Mutating a nanobody against Thivi_0852

A tryptophan on one strand of the bacterial UPF0225 protein Thivi_0852 lies in a greasy patch, alongside phenylalanines, tyrosines and a methionine. This protein is the target, and the binder is a nanobody. All structures are computed, and effects on binding are a model's judgement rather than measurements.

Target sequence: MTRQSSTACPCGSGQSYEACCGPFLAGATLPPTAESLMRSRYSAFVRNDVEYLRATWHPATCPRDLAPDASTRWIGLKILSTEAGGPNDGQGSVEFVARYKVQGRAHRLRERSRFVRDEGQWRYLDGELAV

Starting nanobody: QVQLVESGGGSVQPGGSLRLSCVVSGYTLSDYGLGWFRQVPGKGLEWVSGISGYDGRAYYADSVKGRFTISQDNAKNTVYLQMNSLKPEDTAMYYCAAFRRGMFSFKVDSYWGKGTQVTVSS

Predicted structure:
């Protein structure tokens, strides 16, 4: 008898990975909103999925050297608010707090991220840190 | 220290054209993108157009594709936004910006100009 438990999605939605970000990272479907893209990109950082991160970064702003810091261990995401970014919007923003550890020390990052829907696909544009 | 100064805004009738300029000085951050944003008072910033620091190509929001053209003159350290077929909906304060990336970059610098007003009305 094989016991299988669902793994909670790293993005903190309360759903399993397979019911939340998994289909997006697998390329089975596109994130329908800016928030869903934000959550999927966080999960991609947790899973070190550089190809997903580059593919979902808007080409106008994508850095030349996208290399996530392997020393960072992500420990949580909380979405604070969204502005626009719904299924019928062309742009939107998501404000969040992400928690992480570097060399055993816990840190917090608060950012308002901007997203643009380009040819039917939501993509990350850029962000600004918040206090 | 990076400075961005926009100019070229003004009032035009619908269907008119304007060319915005953004003169860049002190810019030594080679991995930043350059682009234009706009804001109507009481609303959030809307991205308009950018030139990728990655592939050098121009990109546009759907709302302006076919009407606006972004270009860059490196000899003058200037980015331009040619705006044709202007509509009342294009009325906004337009900002030039240079960005260091966010989303898990632990140092994020954004450089913004003070803006130039574009008004499209009869």
């Amino acid at each position: 008898m094989t016991r299988q438990s669902s793994t909670a999605c790293p993005c903190g939605s309360g759903q399993s990975y397979e019911a939340c970000c998994g289909p997006f990272l697998a390329g089975a479907t596109l994130p329908p909103t800016a928030e869903s893209l934000m959550r999927s990109r966080y999960s991609a950082f947790v899973r070190n999925d550089v190809e997903y991160l580059r593919a979902t970064w808007h080409p106008a702003t994508c850095p030349r050297d996208l290399a996530p810091d392997a020393s960072t261990r992500w420990i949580g995401l909380k979405i604070l608010s969204t502005e626009a970014g719904g299924p019928n919007d062309g742009q939107g923003s998501v404000e969040f707090v992400a928690r992480y550890k570097v060399q055993g020390r816990a840190h917090r990052l608060r950012e308002r991220s901007r997203f643009v829907r380009d040819e039917g696909q939501w993509r990350y544009l850029d962000g600004e840190l918040a206090v | 220290q990076v400075q961005l100064v926009e100019s070229g805004g003004g009032s035009v009738q619908p269907g008119g054209s304007l060319r915005l300029s953004c003169v860049v000085s002190g810019y030594t951050l080679s991995d930043y993108g350059l682009g234009w944003f706009r804001q109507v008072p009481g609303k959030g910033l809307e991205w308009v157009s950018g030139i990728s620091g990655y592939d050098g190509r121009a990109y546009y929001a759907d709302s302006v594709k076919g009407r606006f053209t972004i270009s860059q003159d490196n000899a003058k350290n200037t980015v331009y936004l040619q705006m044709n077929s202007l509509k009342p909906e294009d009325t906004a304060m337009y900002y030039c910006a240079a960005f260091r990336r966010g989303m898990f970059s632990f140092k994020v610098d954004s450089y913004w100009g003070k803006g130039t007003q574009v008004t499209v009305s009869s």

Numbering runs sequentially along each chain, without an antibody scheme. The nanobody's CDR3 covers the patch around target W74, its CDR2 meets the target loop from W57 to R64, and its framework rests on nearby strands. The starting design is the current lead.

The first trial combines Y to L at position 59 in CDR2 with R to H at position 101 in CDR3. The predicted effect is strongly negative. Binder Y59 lay against target H58, P59 and A60, and binder R101 against target W57 and P63. The variant cannot be placed with confidence, and the pairing hides which mutation is responsible. Neither is kept.

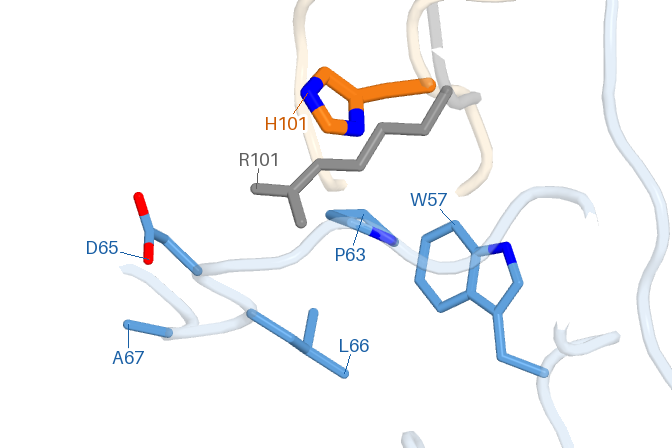
R to H at position 101 near target W57, P63 and L66, with the old side chain gray, the new one orange and target residues blue. Dashes in these pictures mark polar contacts in a single prediction; the text goes by what most predictions agree on, which may be fewer bonds.

S to G at position 30 in CDR1, together with G to K at position 53 in CDR2, leaves predicted binding about the same. Position 30 has no lasting contact either way. The backbone hydrogen bond from binder G53 to target R64 disappears and the lysine finds no steady partner, so that bond seems dispensable here. The current lead stays.

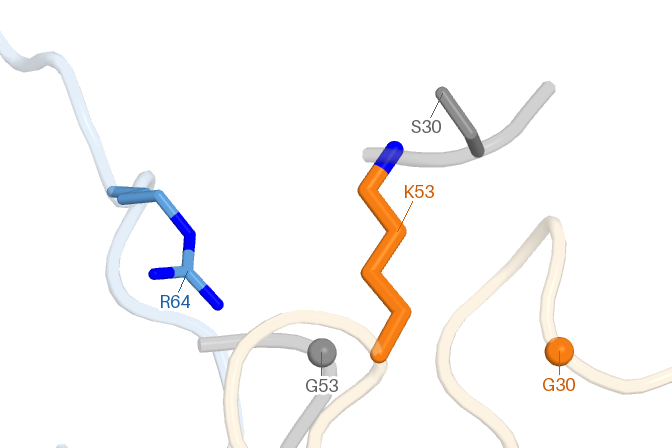
G to K at position 53 and S to G at position 30, with target R64.

With G to I at position 53 and R to H at position 101, the nanobody is more likely to bind, by the model. Binder I53 preserves the backbone bond to target R64, while binder H101 touches target W57 but no longer P63. Isoleucine may stiffen CDR2, and histidine removes a long charged chain, but neither can be credited separately. This variant becomes the current lead.

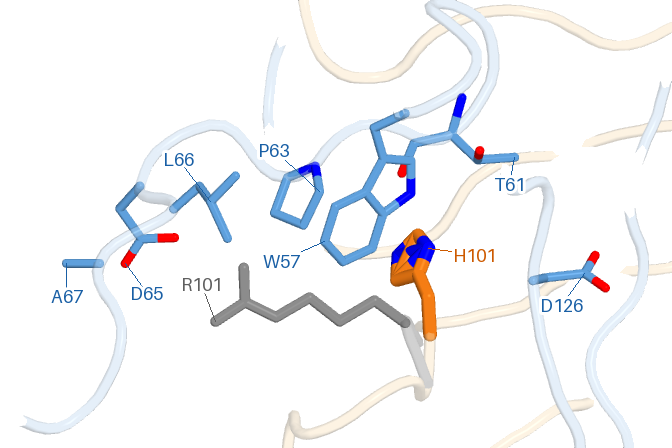
R to H at position 101, with target W57, T61, P63 and D126.

Y to P at position 54 in CDR2 has an essentially neutral predicted effect. Proline rests against target R64 as tyrosine did, suggesting that this contact needs no aromatic ring. The tyrosine is retained.

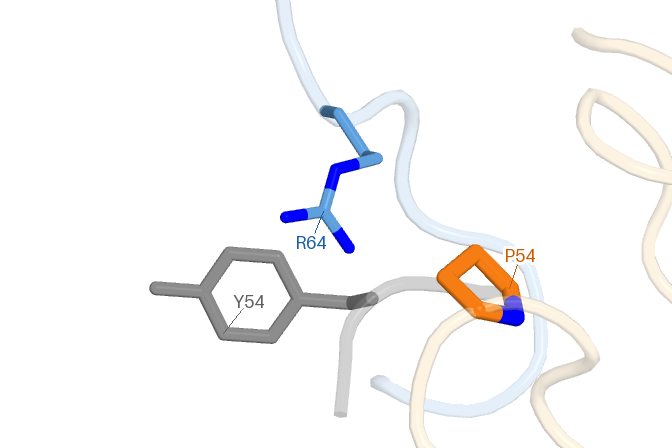
Y to P at position 54 beside target R64, with the old binder laid onto the new pose.

F to P at position 106 in CDR3 makes binding less likely, by the model. The phenylalanine sat against target Y100, whereas proline only grazes target Y100, L109 and L129. It probably lacks the reach to cover this edge of the patch, and may constrain the loop too. The mutation is dropped.

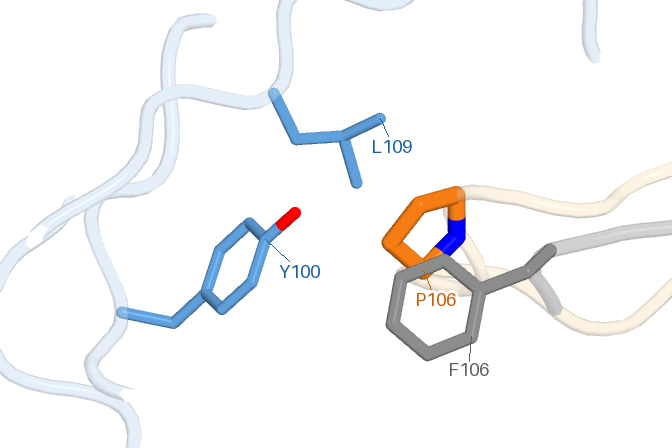
F to P at position 106, with target Y100 and L109.

The next trial pairs I to V at position 53 with Y to V at position 59, and the predicted effect is sharply negative. Binder V53 loses the backbone bond to target R64 and just brushes target P59, A60 and C62. Binder V59 reaches only target H58, giving up P59 and A60. Two shorter side chains plausibly loosen CDR2, though their shares are unknown. Both are discarded.

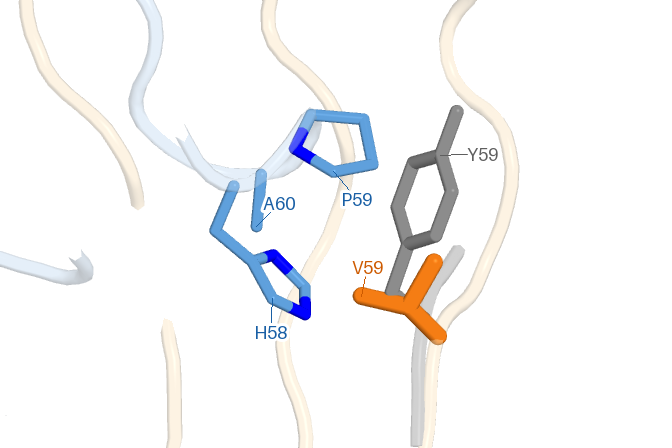
Y to V at position 59, with target H58, P59 and A60.

Y to L at position 59, now alone, leaves the design less likely to bind, by the model. Leucine still meets target H58, P59 and A60, but binder S52 slips off target A60, while binder S30 gains a backbone bond to target R64. A flat ring may fit this loop better than a branched chain, which agrees with all three replacements of the tyrosine. The current lead is unchanged.

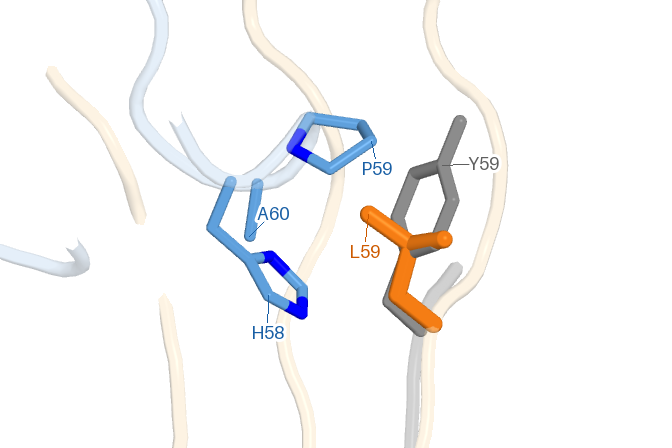
Y to L at position 59, with target H58, P59 and A60.

For F to T at position 104 in CDR3, the predicted effect is large and negative. The phenylalanine nestled among target M38, Y42, F45, W74, F96, A98 and L109, and with threonine the model finds no reliable arrangement of the complex. A small polar side chain would presumably leave this hydrophobic pocket unfilled. F104 stays.

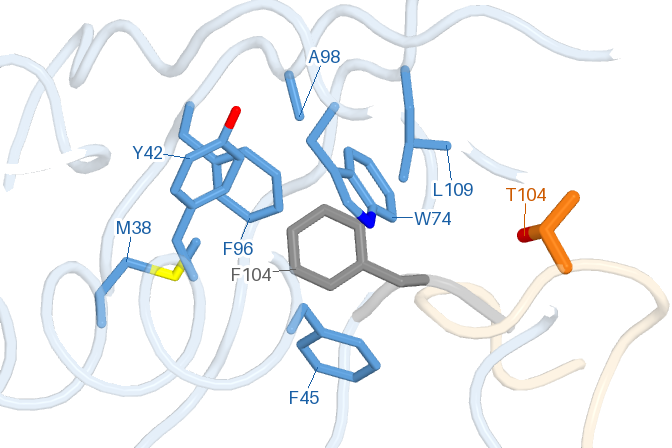
F to T at position 104 among target M38, Y42, F45, W74 and F96, with the variant laid onto the earlier design's pose.

F to H at position 99 in CDR3 has a positive predicted effect. Histidine keeps the phenylalanine's contact with target D126 and adds hydrogen bonds to target R114 and E128. Binder S110 now bonds to target E128 as well. A ring that can both donate and accept hydrogen bonds appears to suit this charged surface better than a nonpolar one. The variant is the new current lead.

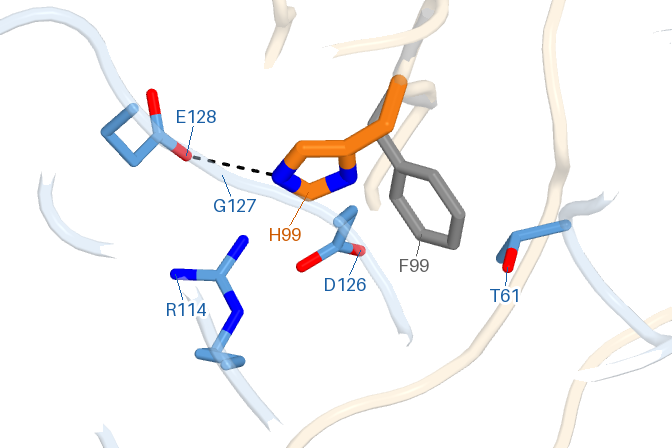
F to H at position 99, with target R114, D126 and E128.

After G to R at position 102 in CDR3, the design is far less likely to bind, by the model. Glycine lay lightly against target W57, E111 and Y124, while arginine holds no stable contact and the nanobody shifts. Binder H99 loses both hydrogen bonds and binder M103 leaves target M38. New contacts, such as binder F104 on target D69, do not compensate. The loop may need glycine's small size or flexibility, and the current lead keeps it.

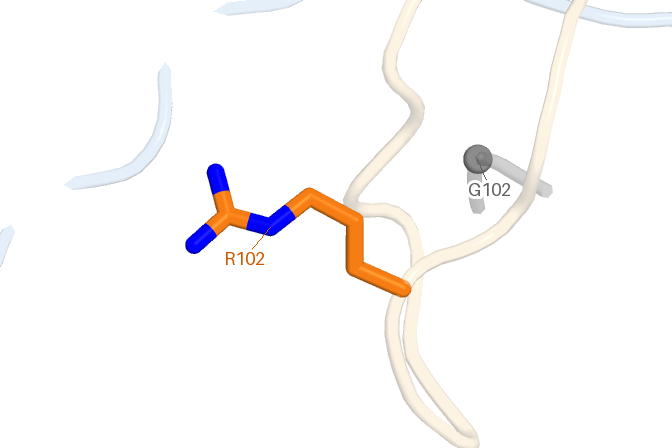
G to R at position 102, with the old binder laid onto the new pose and no target residue near enough to draw.

The predicted effect of L for F at position 104 is strongly negative. Leucine makes no sustained contact with the pocket around target W74. Binder M103 also loses its backbone bond to target E111, binder F37 leaves target R114, and binder H99 trades its bond to target E128 for one to D126. Taken with the threonine result, this suggests the pocket needs aromatic size and shape, beyond hydrophobicity alone. The mutation is set aside.

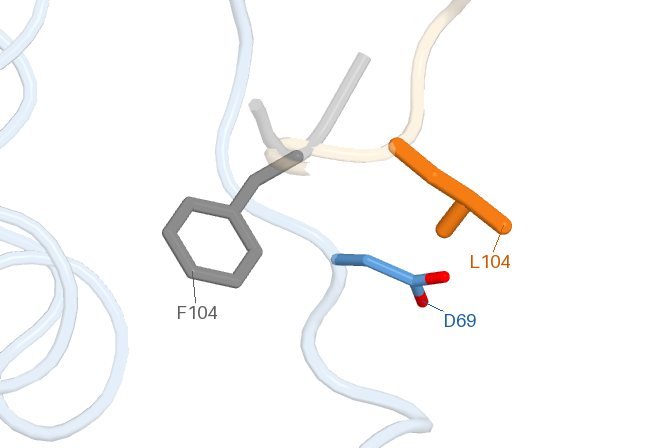
F to L at position 104 with target D69, the old binder laid onto the new pose.

S to A at position 30 barely alters how likely the design is to bind, by the model. Neither side chain engages the target consistently, so the hydroxyl seems to matter little. The serine remains.

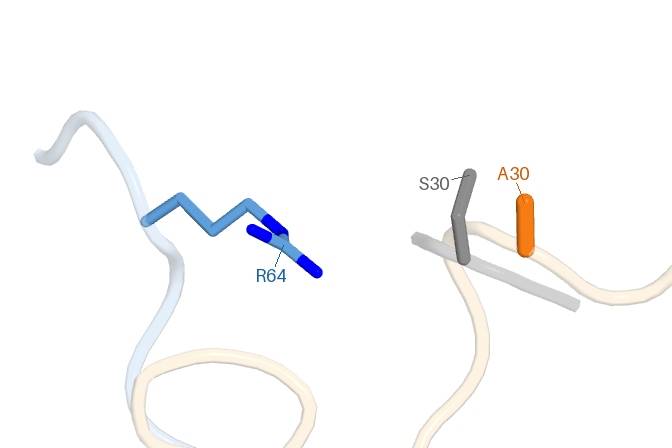
S to A at position 30, with target R64.

S to Y at position 110 in CDR3 gives a strongly negative predicted effect. Serine bonded to target E128, whereas tyrosine lies against target D126 and bonds there instead. Binder H99 loses its contact with target D126 and its bond to R114, now touching target T61, and binder F37 comes off target R114. The bulky ring probably crowds the histidine out of place. It is not carried forward.

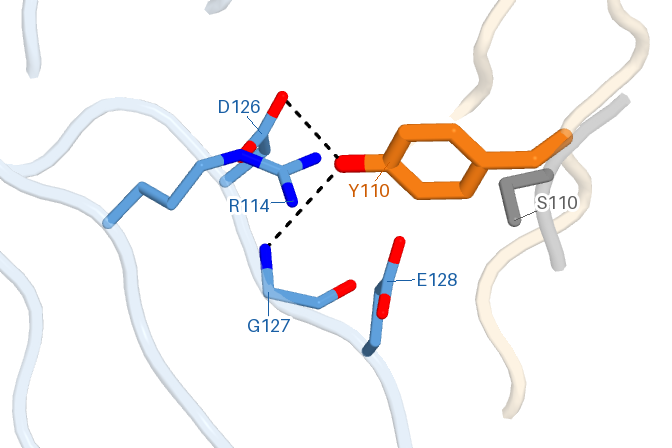
S to Y at position 110, with target R114, D126 and E128.

G to A at position 33 in CDR1 makes the nanobody more likely to bind, by the model. Glycine had no regular contact, while the added methyl group meets target T61, and binder D31 forms a salt bridge with target R64. Alanine may fill a small gap and steady CDR1. This becomes the current lead.

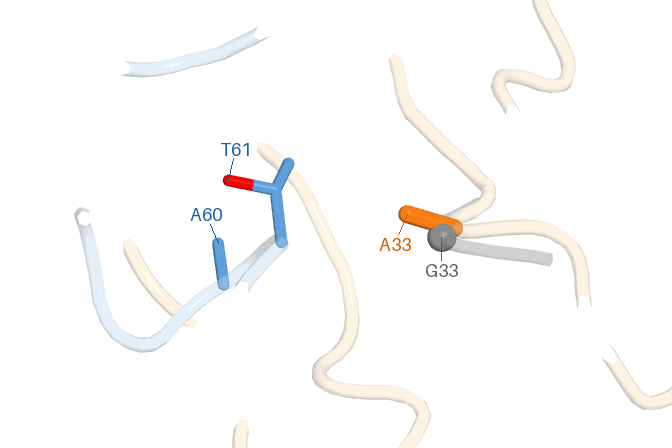
G to A at position 33, with target A60 and T61.

I to L at position 53 produces no clear predicted change. Its backbone bond to target R64 survives, but binder S30 loses its own backbone bond to that arginine and binder D31 loses the salt bridge. Those links therefore look minor, which points toward packing or loop shape as the benefit of A33. Isoleucine stays.

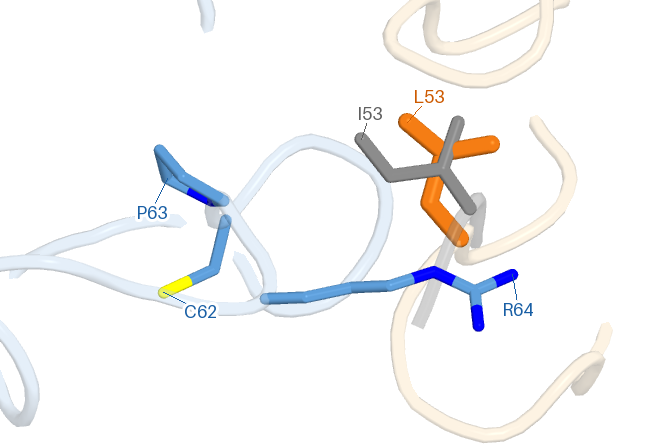
I to L at position 53, with target C62, P63 and R64.

Combining I to L at position 53 with M to L at position 103 in CDR3 has a negative predicted effect. Methionine touched target M38, F96, F115 and Y124, with backbone bonds to target E111 and Y124. The nanobody now shifts, leaving L103 only skimming target L66 and A67. Binder L53 no longer bonds to target R64, and binder H99 loses its bonds to target R114 and E128. Since L53 alone was neutral, L103 is the likelier cause, perhaps because a branched chain fits poorly where flexible methionine lay. Neither is adopted.

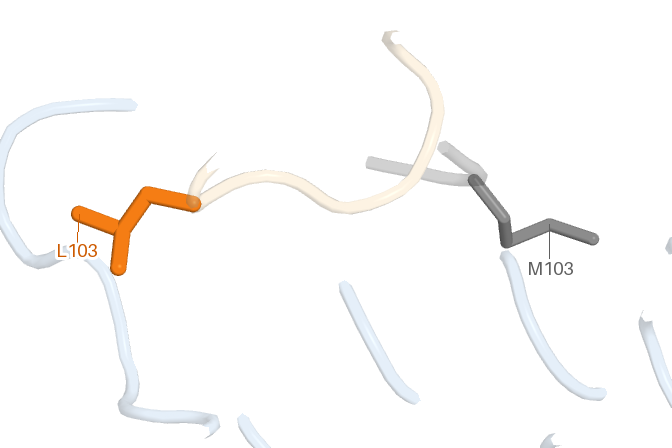
M to L at position 103, with the old binder laid onto the new pose and no target residue within drawing range.

The best design carries G to A at position 33, G to I at position 53, F to H at position 99 and R to H at position 101. By the model, it is far more likely to bind than the start, and its interface is confidently predicted.

Final nanobody: QVQLVESGGGSVQPGGSLRLSCVVSGYTLSDYALGWFRQVPGKGLEWVSGISIYDGRAYYADSVKGRFTISQDNAKNTVYLQMNSLKPEDTAMYYCAAHRHGMFSFKVDSYWGKGTQVTVSS

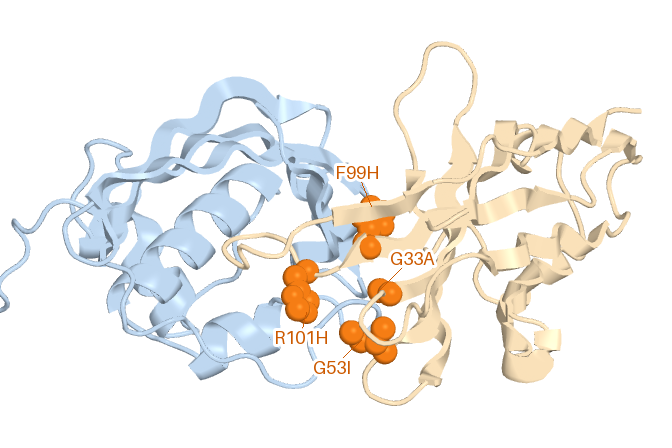
The final complex, with the target pale blue, the binder pale orange and side chains that differ from the start as orange spheres.

For this target, the predictions favor a CDR3 that covers the hydrophobic patch, with phenylalanine at 104 in the W74 pocket, probably methionine at 103, and a ring at 106 against target Y100. On the charged strands, they favor histidine at 99 and a small serine at 110 to bond with target R114 and E128. Along the target's loop, they favor tyrosine at 59 and alanine at 33, with I53 and H101 supported only as a pair. Binder F37, W47 and W112 add framework contacts that remain untested, while positions 30 and 54 tolerate the substitutions tried. The predictions argue against shrinking the side chains at 59, 104 and 106, or adding bulk at 102 and 110.